Reading a minibinder interface, side chain by side chain

The starting design is a 78-residue minibinder that rests its third helix against a largely loop-built surface of a bacterial KANL3/Tex30 alpha/beta hydrolase-like domain-containing protein.

Target: MKLAARRRRVKLPGGGAVSAVVALPQRFRPGRTPAVLLAHGAGAGMSSPFVSFVHAELARAGYVAVKFNFPYAEARRRTPDPRPVLERCYRAVLDALAADRALLPPWIAIGGKSLGGRIASYLAVAGAPVGGVFFLGYPLHPAGKPDQLRADHLPSLPVPMLFVQGTRDALCDFERLREVLRGVPGAALHVVEGGDHSFRLPRRNGKPELTVWADIVGAVVRWLAALGA

Starting binder: MKYKVEPGDSKEELFQKALKVLMEKMKEFGLPITREEAEKLLNVAKPHVTIKNQPDFDDHIFAMQEIFVQAKEKEKNQ

Folding the sequences together gives this model.
């Protein structure tokens, strides 16, 4: 069954605009259907296969699913903008979603793949009015430098968090992540055993890619349902 | 190795500094790249290499690592 999708242009502070795509669930109810805002990672855009899959499946699961481009991806550049630019863009899209009179979501969860999830977390610690933050492969540290953590802000997030994490991710030492999460109340963890930063499994495993992606979406949907309870 | 932007650095000097630091950091991270790969990454990121301090440069390098890690993962599956 085809999902209803609506394209939006979101104006940015200081000029310019980015594209967003709103996917509506079959049983969409203005004012009653919560929304999920999904950001892409570095080197990609909202149309990447993984982001597009998650976006569509969140809508099929009953959420208003929103994906968008950061400015660099809108301009078809691969290298991300500086952090303040990414944060302002994410916040502009969030504000536009919250103010959309055709949608009126009662609450919004935000997150993303890798860089996109990390940027969402900065919005949440800065007080953005969201119900939770989810991470699809949190980039905890530089590759080869597991002691250089980007986690100082996580204990300060005032909302629930979900970490979907591969155990072979070069940017996230799994044991270091577990240590960090002991100090982060409200953090849930879904493990993709053997997954790398792209959630690909070793060839020996034999699992189809879409089976792994469906498992990831299932974890997010279960977590979202718990937020609404 | 540190990336230090100094008053009076030319655009070429900044590029050579960034290139050297990028290649060394990628090597330290277990993801050695060729000079050509590093130049390609930095050329794509030109507007984002104008950096006033070390923390902004580290964020930029971190994002570059994400791109490179994903590219290497893709090569293993092709």
């Amino acid at each position: 069954m085809k999902l209803a999708a609506r394209r939006r242009r979101v104006k940015l502070p200081g000029g310019g605009a980015v594209s967003a795509v709103v996917a509506l669930p079959q049983r969409f109810r203005p004012g009653r259907t919560p929304a999920v805002l999904l950001a892409h990672g570095a080197g990609a855009g909202m149309s990447s296969p993984f982001v597009s899959f998650v976006h569509a499946e969140l809508a099929r699961a009953g959420y208003v699913a929103v994906k968008f481009n950061f400015p660099y991806a809108e301009a078809r550049r691969r290298t991300p903008d500086p952090r303040p630019v990414l944060e302002r863009c994410y916040r502009a899209v969030l504000d536009a979603l919250a103010a959309d009179r055709a949608l009126l979501p009662p609450w919004i969860a935000i997150g993303g793949k890798s860089l996109g999830g990390r940027i969402a977390s900065y919005l949440a610690v800065a007080g953005a009015p969201v119900g939770g933050v989810f991470f699809l492969g949190y980039p905890l540290h530089p590759a080869g430098k597991p002691d250089q953590l980007r986690a100082d802000h996580l204990p300060s997030l005032p909302v629930p968090m979900l970490f979907v994490q591969g155990t072979r991710d070069a940017l996230c030492d799994f044991e270091r992540l577990r240590e960090v999460l002991r100090g982060v109340p409200g953090a849930a963890l879904h493990v993709v055993e053997g997954g790398d930063h792209s959630f690909r499994l070793p060839r020996r495993n034999g699992k189809p890619e879409l089976t792994v992606w469906a498992d990831i979406v299932g974890a997010v949907v279960r977590w979202l349902a718990a937020l609404g309870a | 190795m540190k990336y230090k932007v100094e008053p009076g650095d030319s655009k070429e000097e900044l590029f050579q500094k960034a290139l050297k630091v990028l290649m060394e950091k990628m090597k330290e991270f277990g993801l050695p790249i060729t000079r050509e790969e590093a130049e390609k990454l930095l050329n794509v990121a030109k507007p984002h290499v104008t950096i006033k301090n070390q923390p902004d440069f580290d964020d930029h390098i971190f994002a570059m690592q994400e791109i490179f890690v994903q590219a290497k993962e893709k090569e293993k599956n092709q």

Along that helix, binder Asp59 pairs with target Arg118 and Arg150, binder Phe62 lies against target Pro139, His141 and Pro142, and binder Glu66 hydrogen-bonds to target Ala42, Ser114 and Leu115. From helix 1, Phe29 touches the target loop spanning Pro142 to Lys145. All structures and outcomes here are computed, with no experiment behind them. Each variant is compared with its parent, the best design so far.

Q: What does A63V do in helix 3?

A: The calculation disfavors it. Binder Ala63 sits against target Pro80, and with valine no reliable pose emerges. There may be too little room for a branched side chain.

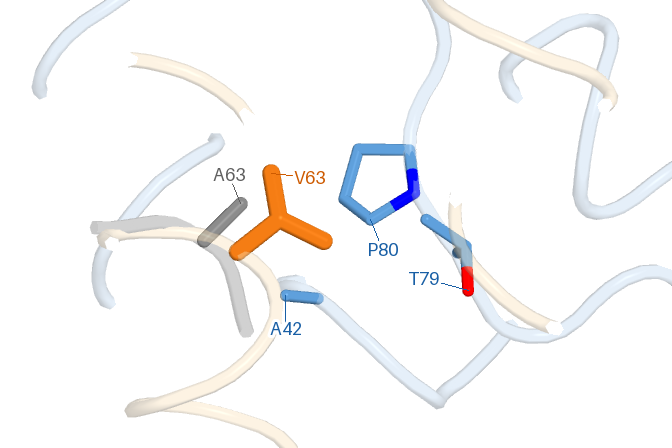
A63V overlaid on the parent's pose, with the old side chain gray, the new one orange, and target Ala42, Thr79 and Pro80 blue. Throughout, dashed lines are the polar contacts of just the one model drawn; some don't hold up in repeat predictions, and the text doesn't count them.

Q: How does E66I fare, one turn along?

A: It is disfavored. Binder Glu66 hydrogen-bonds to target Ser114 and the backbone of Ala42 and Leu115. Isoleucine's side chain cannot make such bonds, which may be why the binder cannot be placed with confidence.

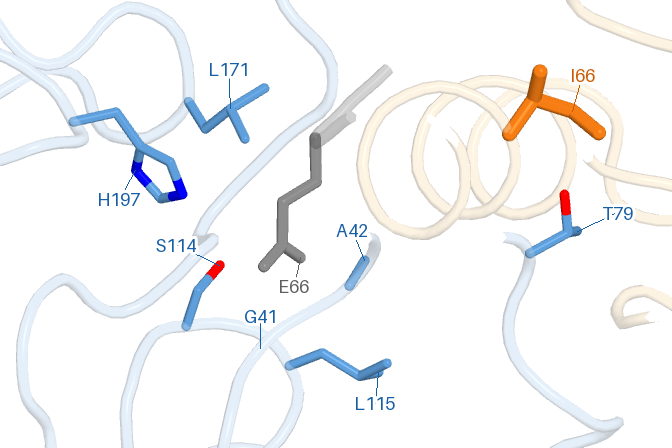
E66I overlaid on the parent's pose, near target Ala42, Ser114 and Leu115.

Q: What about F29W in helix 1?

A: The calculation strongly favors it, and it becomes the parent. Tryptophan keeps the packing against target Pro142 and Lys145 and adds a hydrogen bond to Gln148, something phenylalanine's ring has no donor for. Binder Ile51 and Lys74 also pick up target Pro82 and Arg200, respectively, so the gain may not be purely local.

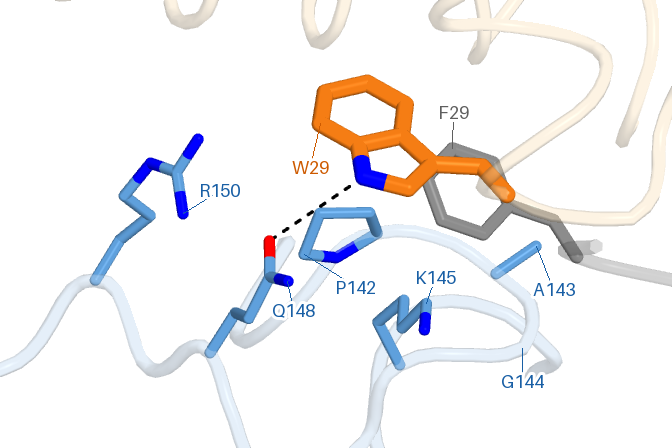
F29W beside target Pro142, Lys145 and Gln148.

Q: And W29A at the same position?

A: This is disfavored. Alanine touches target Ala143 but gives up Pro142, Lys145 and Gln148. In this parent the large ring seems to help hold that loop, and a new salt bridge from binder Glu28 to target Lys145 apparently cannot compensate.

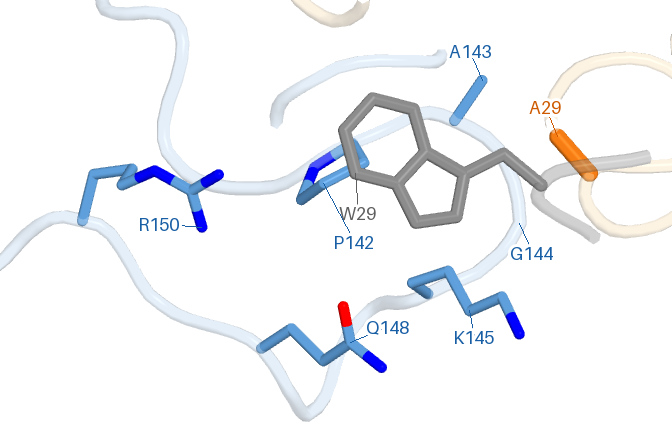
W29A beside target Pro142, Ala143, Lys145 and Gln148.

Q: What happens with E66M+E73Y, both in helix 3?

A: The pair is strongly disfavored and yields no dependable pose. Tyrosine removes a negative charge near target Asp169 and Asp196, but binder Glu73 also hydrogen-bonds to the backbone of target Ala170 and His197. Methionine meanwhile removes the carboxylate facing target Ser114. Either mutation could be responsible.

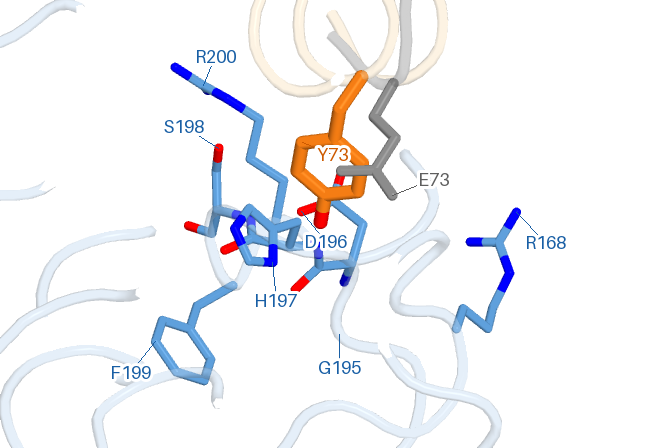
E73Y overlaid on the parent's pose, near target Asp196, His197 and Ser198.

Q: How does A45G+I51V do, in helix 2 and the following loop?

A: The calculation strongly disfavors it. Binder Ala45 grazes target Arg77 and Thr79, and binder Ile51 rests on target Pro82, while neither replacement keeps a consistent contact. Lost packing or a helix loosened by glycine could explain the result.

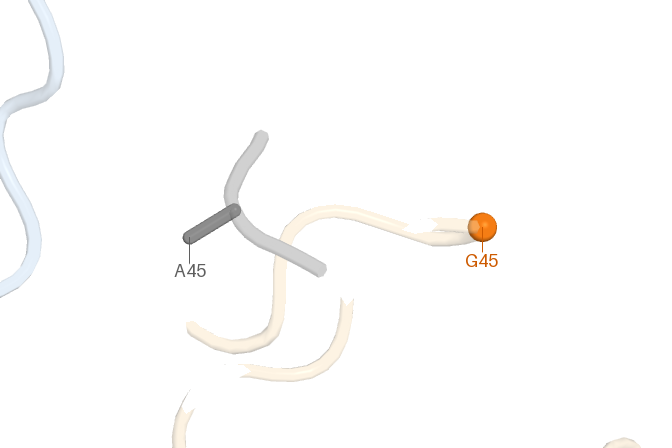
A45G, with the parent overlaid on the new pose and no target residue near enough to draw.

Q: What does the charge reversal K25D do in helix 1?

A: It is strongly favored and joins F29W in the parent. Binder Lys25 has no lasting contact, whereas aspartate forms a salt bridge with target Lys145, the likely source of the gain. The pose shifts too: binder Met26 and Glu28 reach target Ala143 and Gly144, and binder Trp29 leaves target Pro142 and Lys145 for Ala170.

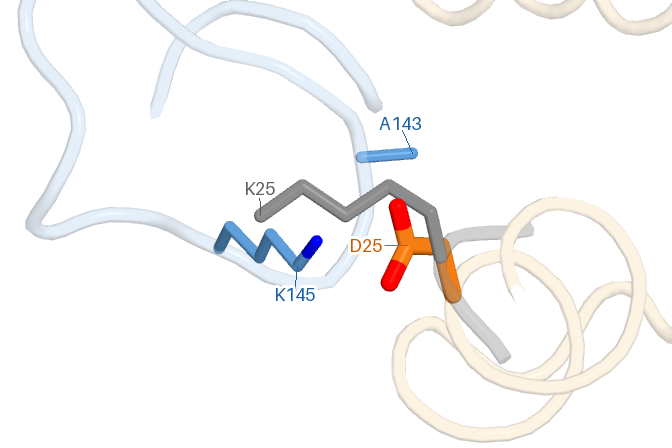
K25D near target Ala143 and Lys145, with the previous parent overlaid on the new pose.

Q: What comes of E66G in the middle of helix 3?

A: The calculation disfavors it. Glycine only brushes target Leu171, and the hydrogen bonds to target Ala42 and Ser114 disappear. Binder Gln70 also loses its bond to target Lys113. This suggests that the glutamate serves as a polar anchor.

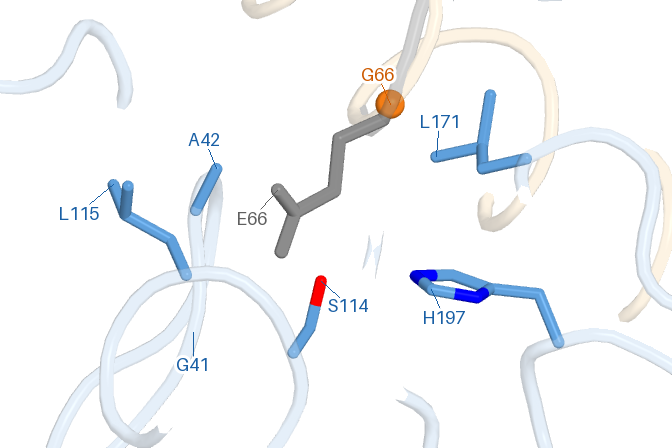
E66G near target Ala42, Ser114 and Leu171.

Q: How about I67W next door?

A: It is strongly disfavored. Binder Ile67 fits against target Ala42, Gly43 and Arg78, which tryptophan merely skims despite its size. Binder Met26 and Gln65 also stop packing against target Ala143, so the bulky ring may disturb how the binder sits.

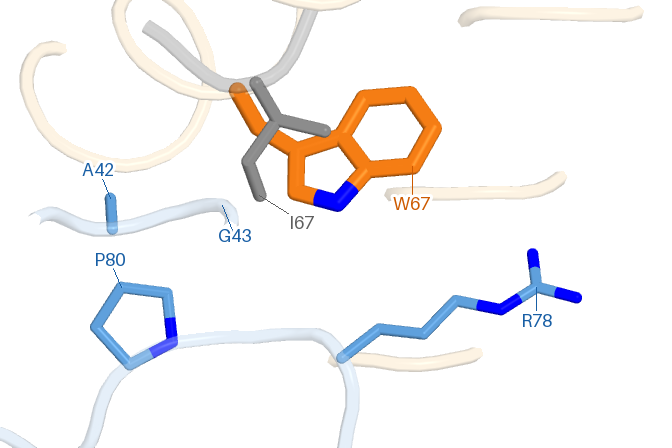
I67W beside target Ala42, Gly43 and Arg78.

Q: Where does V69R, also in helix 3, land?

A: It is heavily disfavored by the calculation. Binder Val69 makes a nonpolar contact with target Ala170, and the arginine variant has no trustworthy pose. A long, charged side chain probably fits this spot poorly.

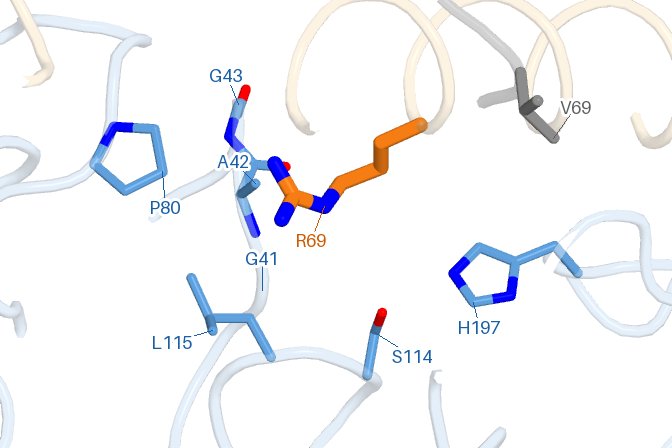
V69R overlaid on the parent's pose, with target Ala42, Ser114 and His197.

Q: What is the effect of D58I, early in helix 3?

A: It is strongly disfavored. Isoleucine packs against target Arg150, which the aspartate hardly reaches, but binder Met26 loses target Ala143 and binder Glu73 loses contacts with target Ser198 and Arg200. Removing a negative charge near an arginine may matter, though the local contacts do not explain so large a drop.

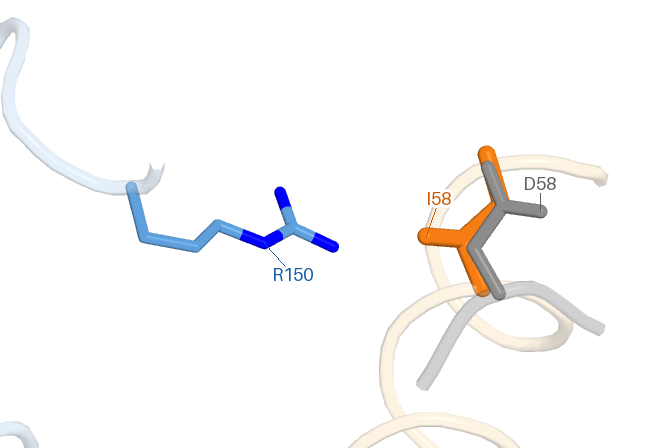
D58I beside target Arg150.

Q: What about D59E+K74Y, at opposite ends of helix 3?

A: The calculation disfavors the pair. Binder Glu59 bridges to target Arg118 as well as Arg150. Binder Tyr74 still lies against target Arg200, but the backbone hydrogen bonds from binder positions 73 and 74 to that arginine are gone. Those losses may outweigh the added salt bridge.

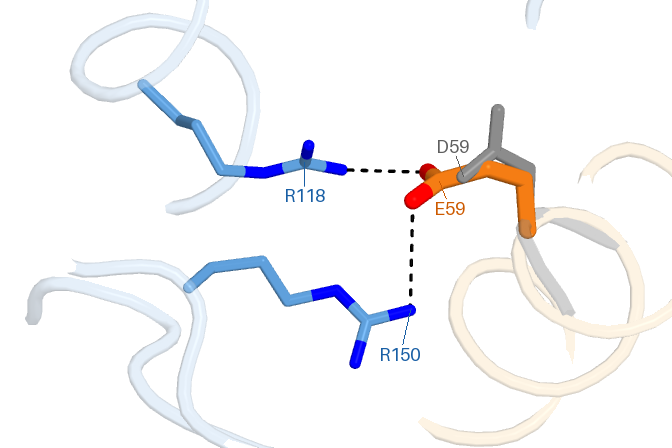
D59E with target Arg118 and Arg150.

Q: How does Q65M+Q70A fare in the same helix?

A: It is strongly disfavored. Methionine keeps the packing against target Pro142 and Ala143 but loses the hydrogen bond to the latter's backbone. Alanine gives up bonds to target Ala42 and Lys113, along with packing against His197. The glutamine amides appear useful, though their contributions cannot be separated.

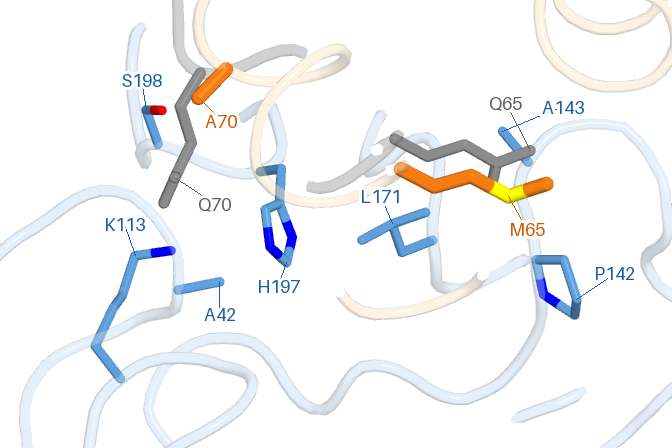
Q65M+Q70A with target Ala42, Lys113, Pro142, Ala143 and His197.

Q: And F62Y+I67V, at two nonpolar positions of helix 3?

A: The calculation strongly disfavors this variant. Tyrosine retains target His141, Pro142 and Arg150 but loses Arg118, Pro139 and Leu171, while the shorter valine no longer reaches target Arg78. Thinner packing at either position could account for the outcome.

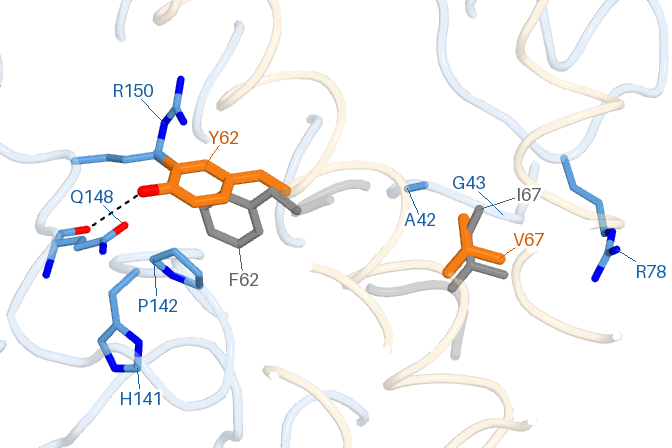
F62Y+I67V with target Ala42, Arg78, His141, Pro142 and Arg150.

Q: What does D25N+E66F do across helices 1 and 3?

A: It is strongly disfavored. Asparagine still touches target Lys145 but cannot form the salt bridge. Phenylalanine settles among target Ala42, Leu115, Pro139 and Leu171 without the glutamate's hydrogen bonds. Packing seems a poor substitute for polar pairing at one or both sites.

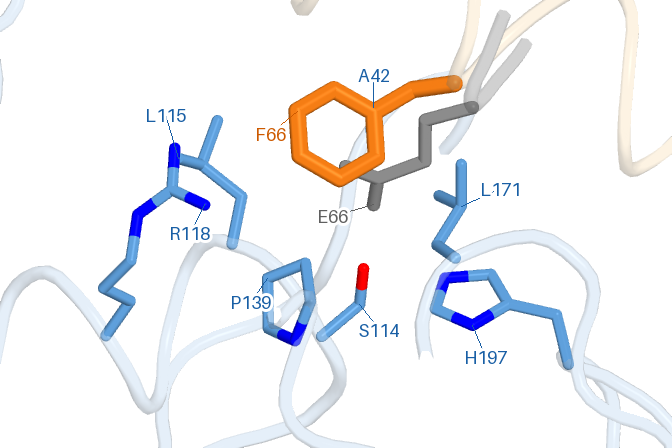
E66F among target Ala42, Ser114, Leu115, Pro139 and Leu171.

Q: What happens with W29A+F62M, in the same two helices?

A: The calculation favors it, and both mutations are kept. Binder position 29 trades target Asp169 and Ala170 for Ala143. Flexible methionine holds target Pro139, His141, Pro142 and Arg150, while letting go of Arg118 and Leu171. W29A alone is disfavored in an earlier parent, so tryptophan may be dispensable once binder Asp25 holds target Lys145, or methionine may offset its loss. The contacts do not settle which.

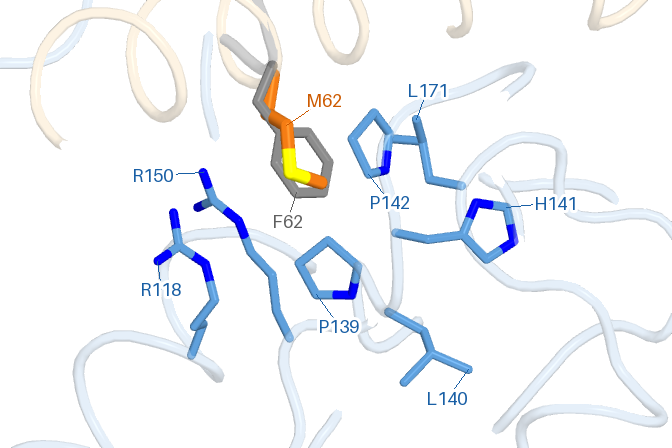
F62M against target Pro139, His141, Pro142 and Arg150.

This last variant is the best overall. It differs from the start by K25D+F29A+F62M, is strongly favored over it, and has a confidently predicted interface.

Final binder: MKYKVEPGDSKEELFQKALKVLMEDMKEAGLPITREEAEKLLNVAKPHVTIKNQPDFDDHIMAMQEIFVQAKEKEKNQ

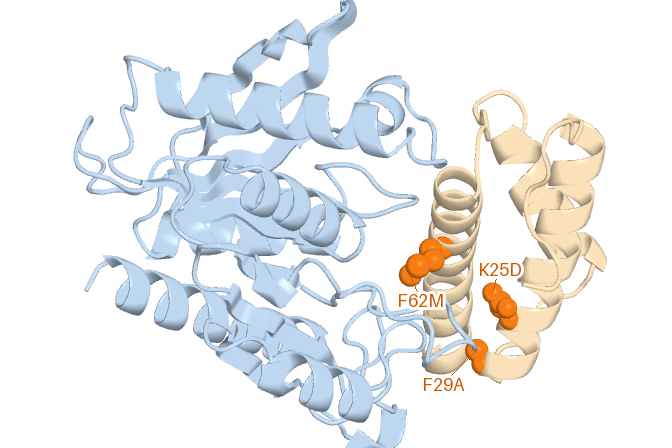
The final complex, with the target pale blue, the binder pale orange, and side chains that differ from the start as orange spheres.

Against this target, the predictions favor a helix that combines hydrogen bonding with closely fitted nonpolar side chains. Binder Glu66, facing target Ala42 and Ser114, is the best-supported choice, since every variant replacing it is disfavored. Binder Gln65 and Gln70, tested only together, add bonds to the target backbone. Around them, the predictions prefer small Ala63, aliphatic Ile67 and Val69, and methionine or phenylalanine at binder position 62.

Toward the edges, they favor binder Asp25 opposite target Lys145 and binder Asp58 near target Arg150, with the binder's Ala45 and Ile51 pair left intact. Binder position 29 depends on context: tryptophan is preferred alongside Lys25, while alanine serves alongside Asp25 and Met62. The changes to avoid are extra bulk at binder positions 63 and 67, arginine at 69, and trading the central hydrogen bonds for hydrophobic contact.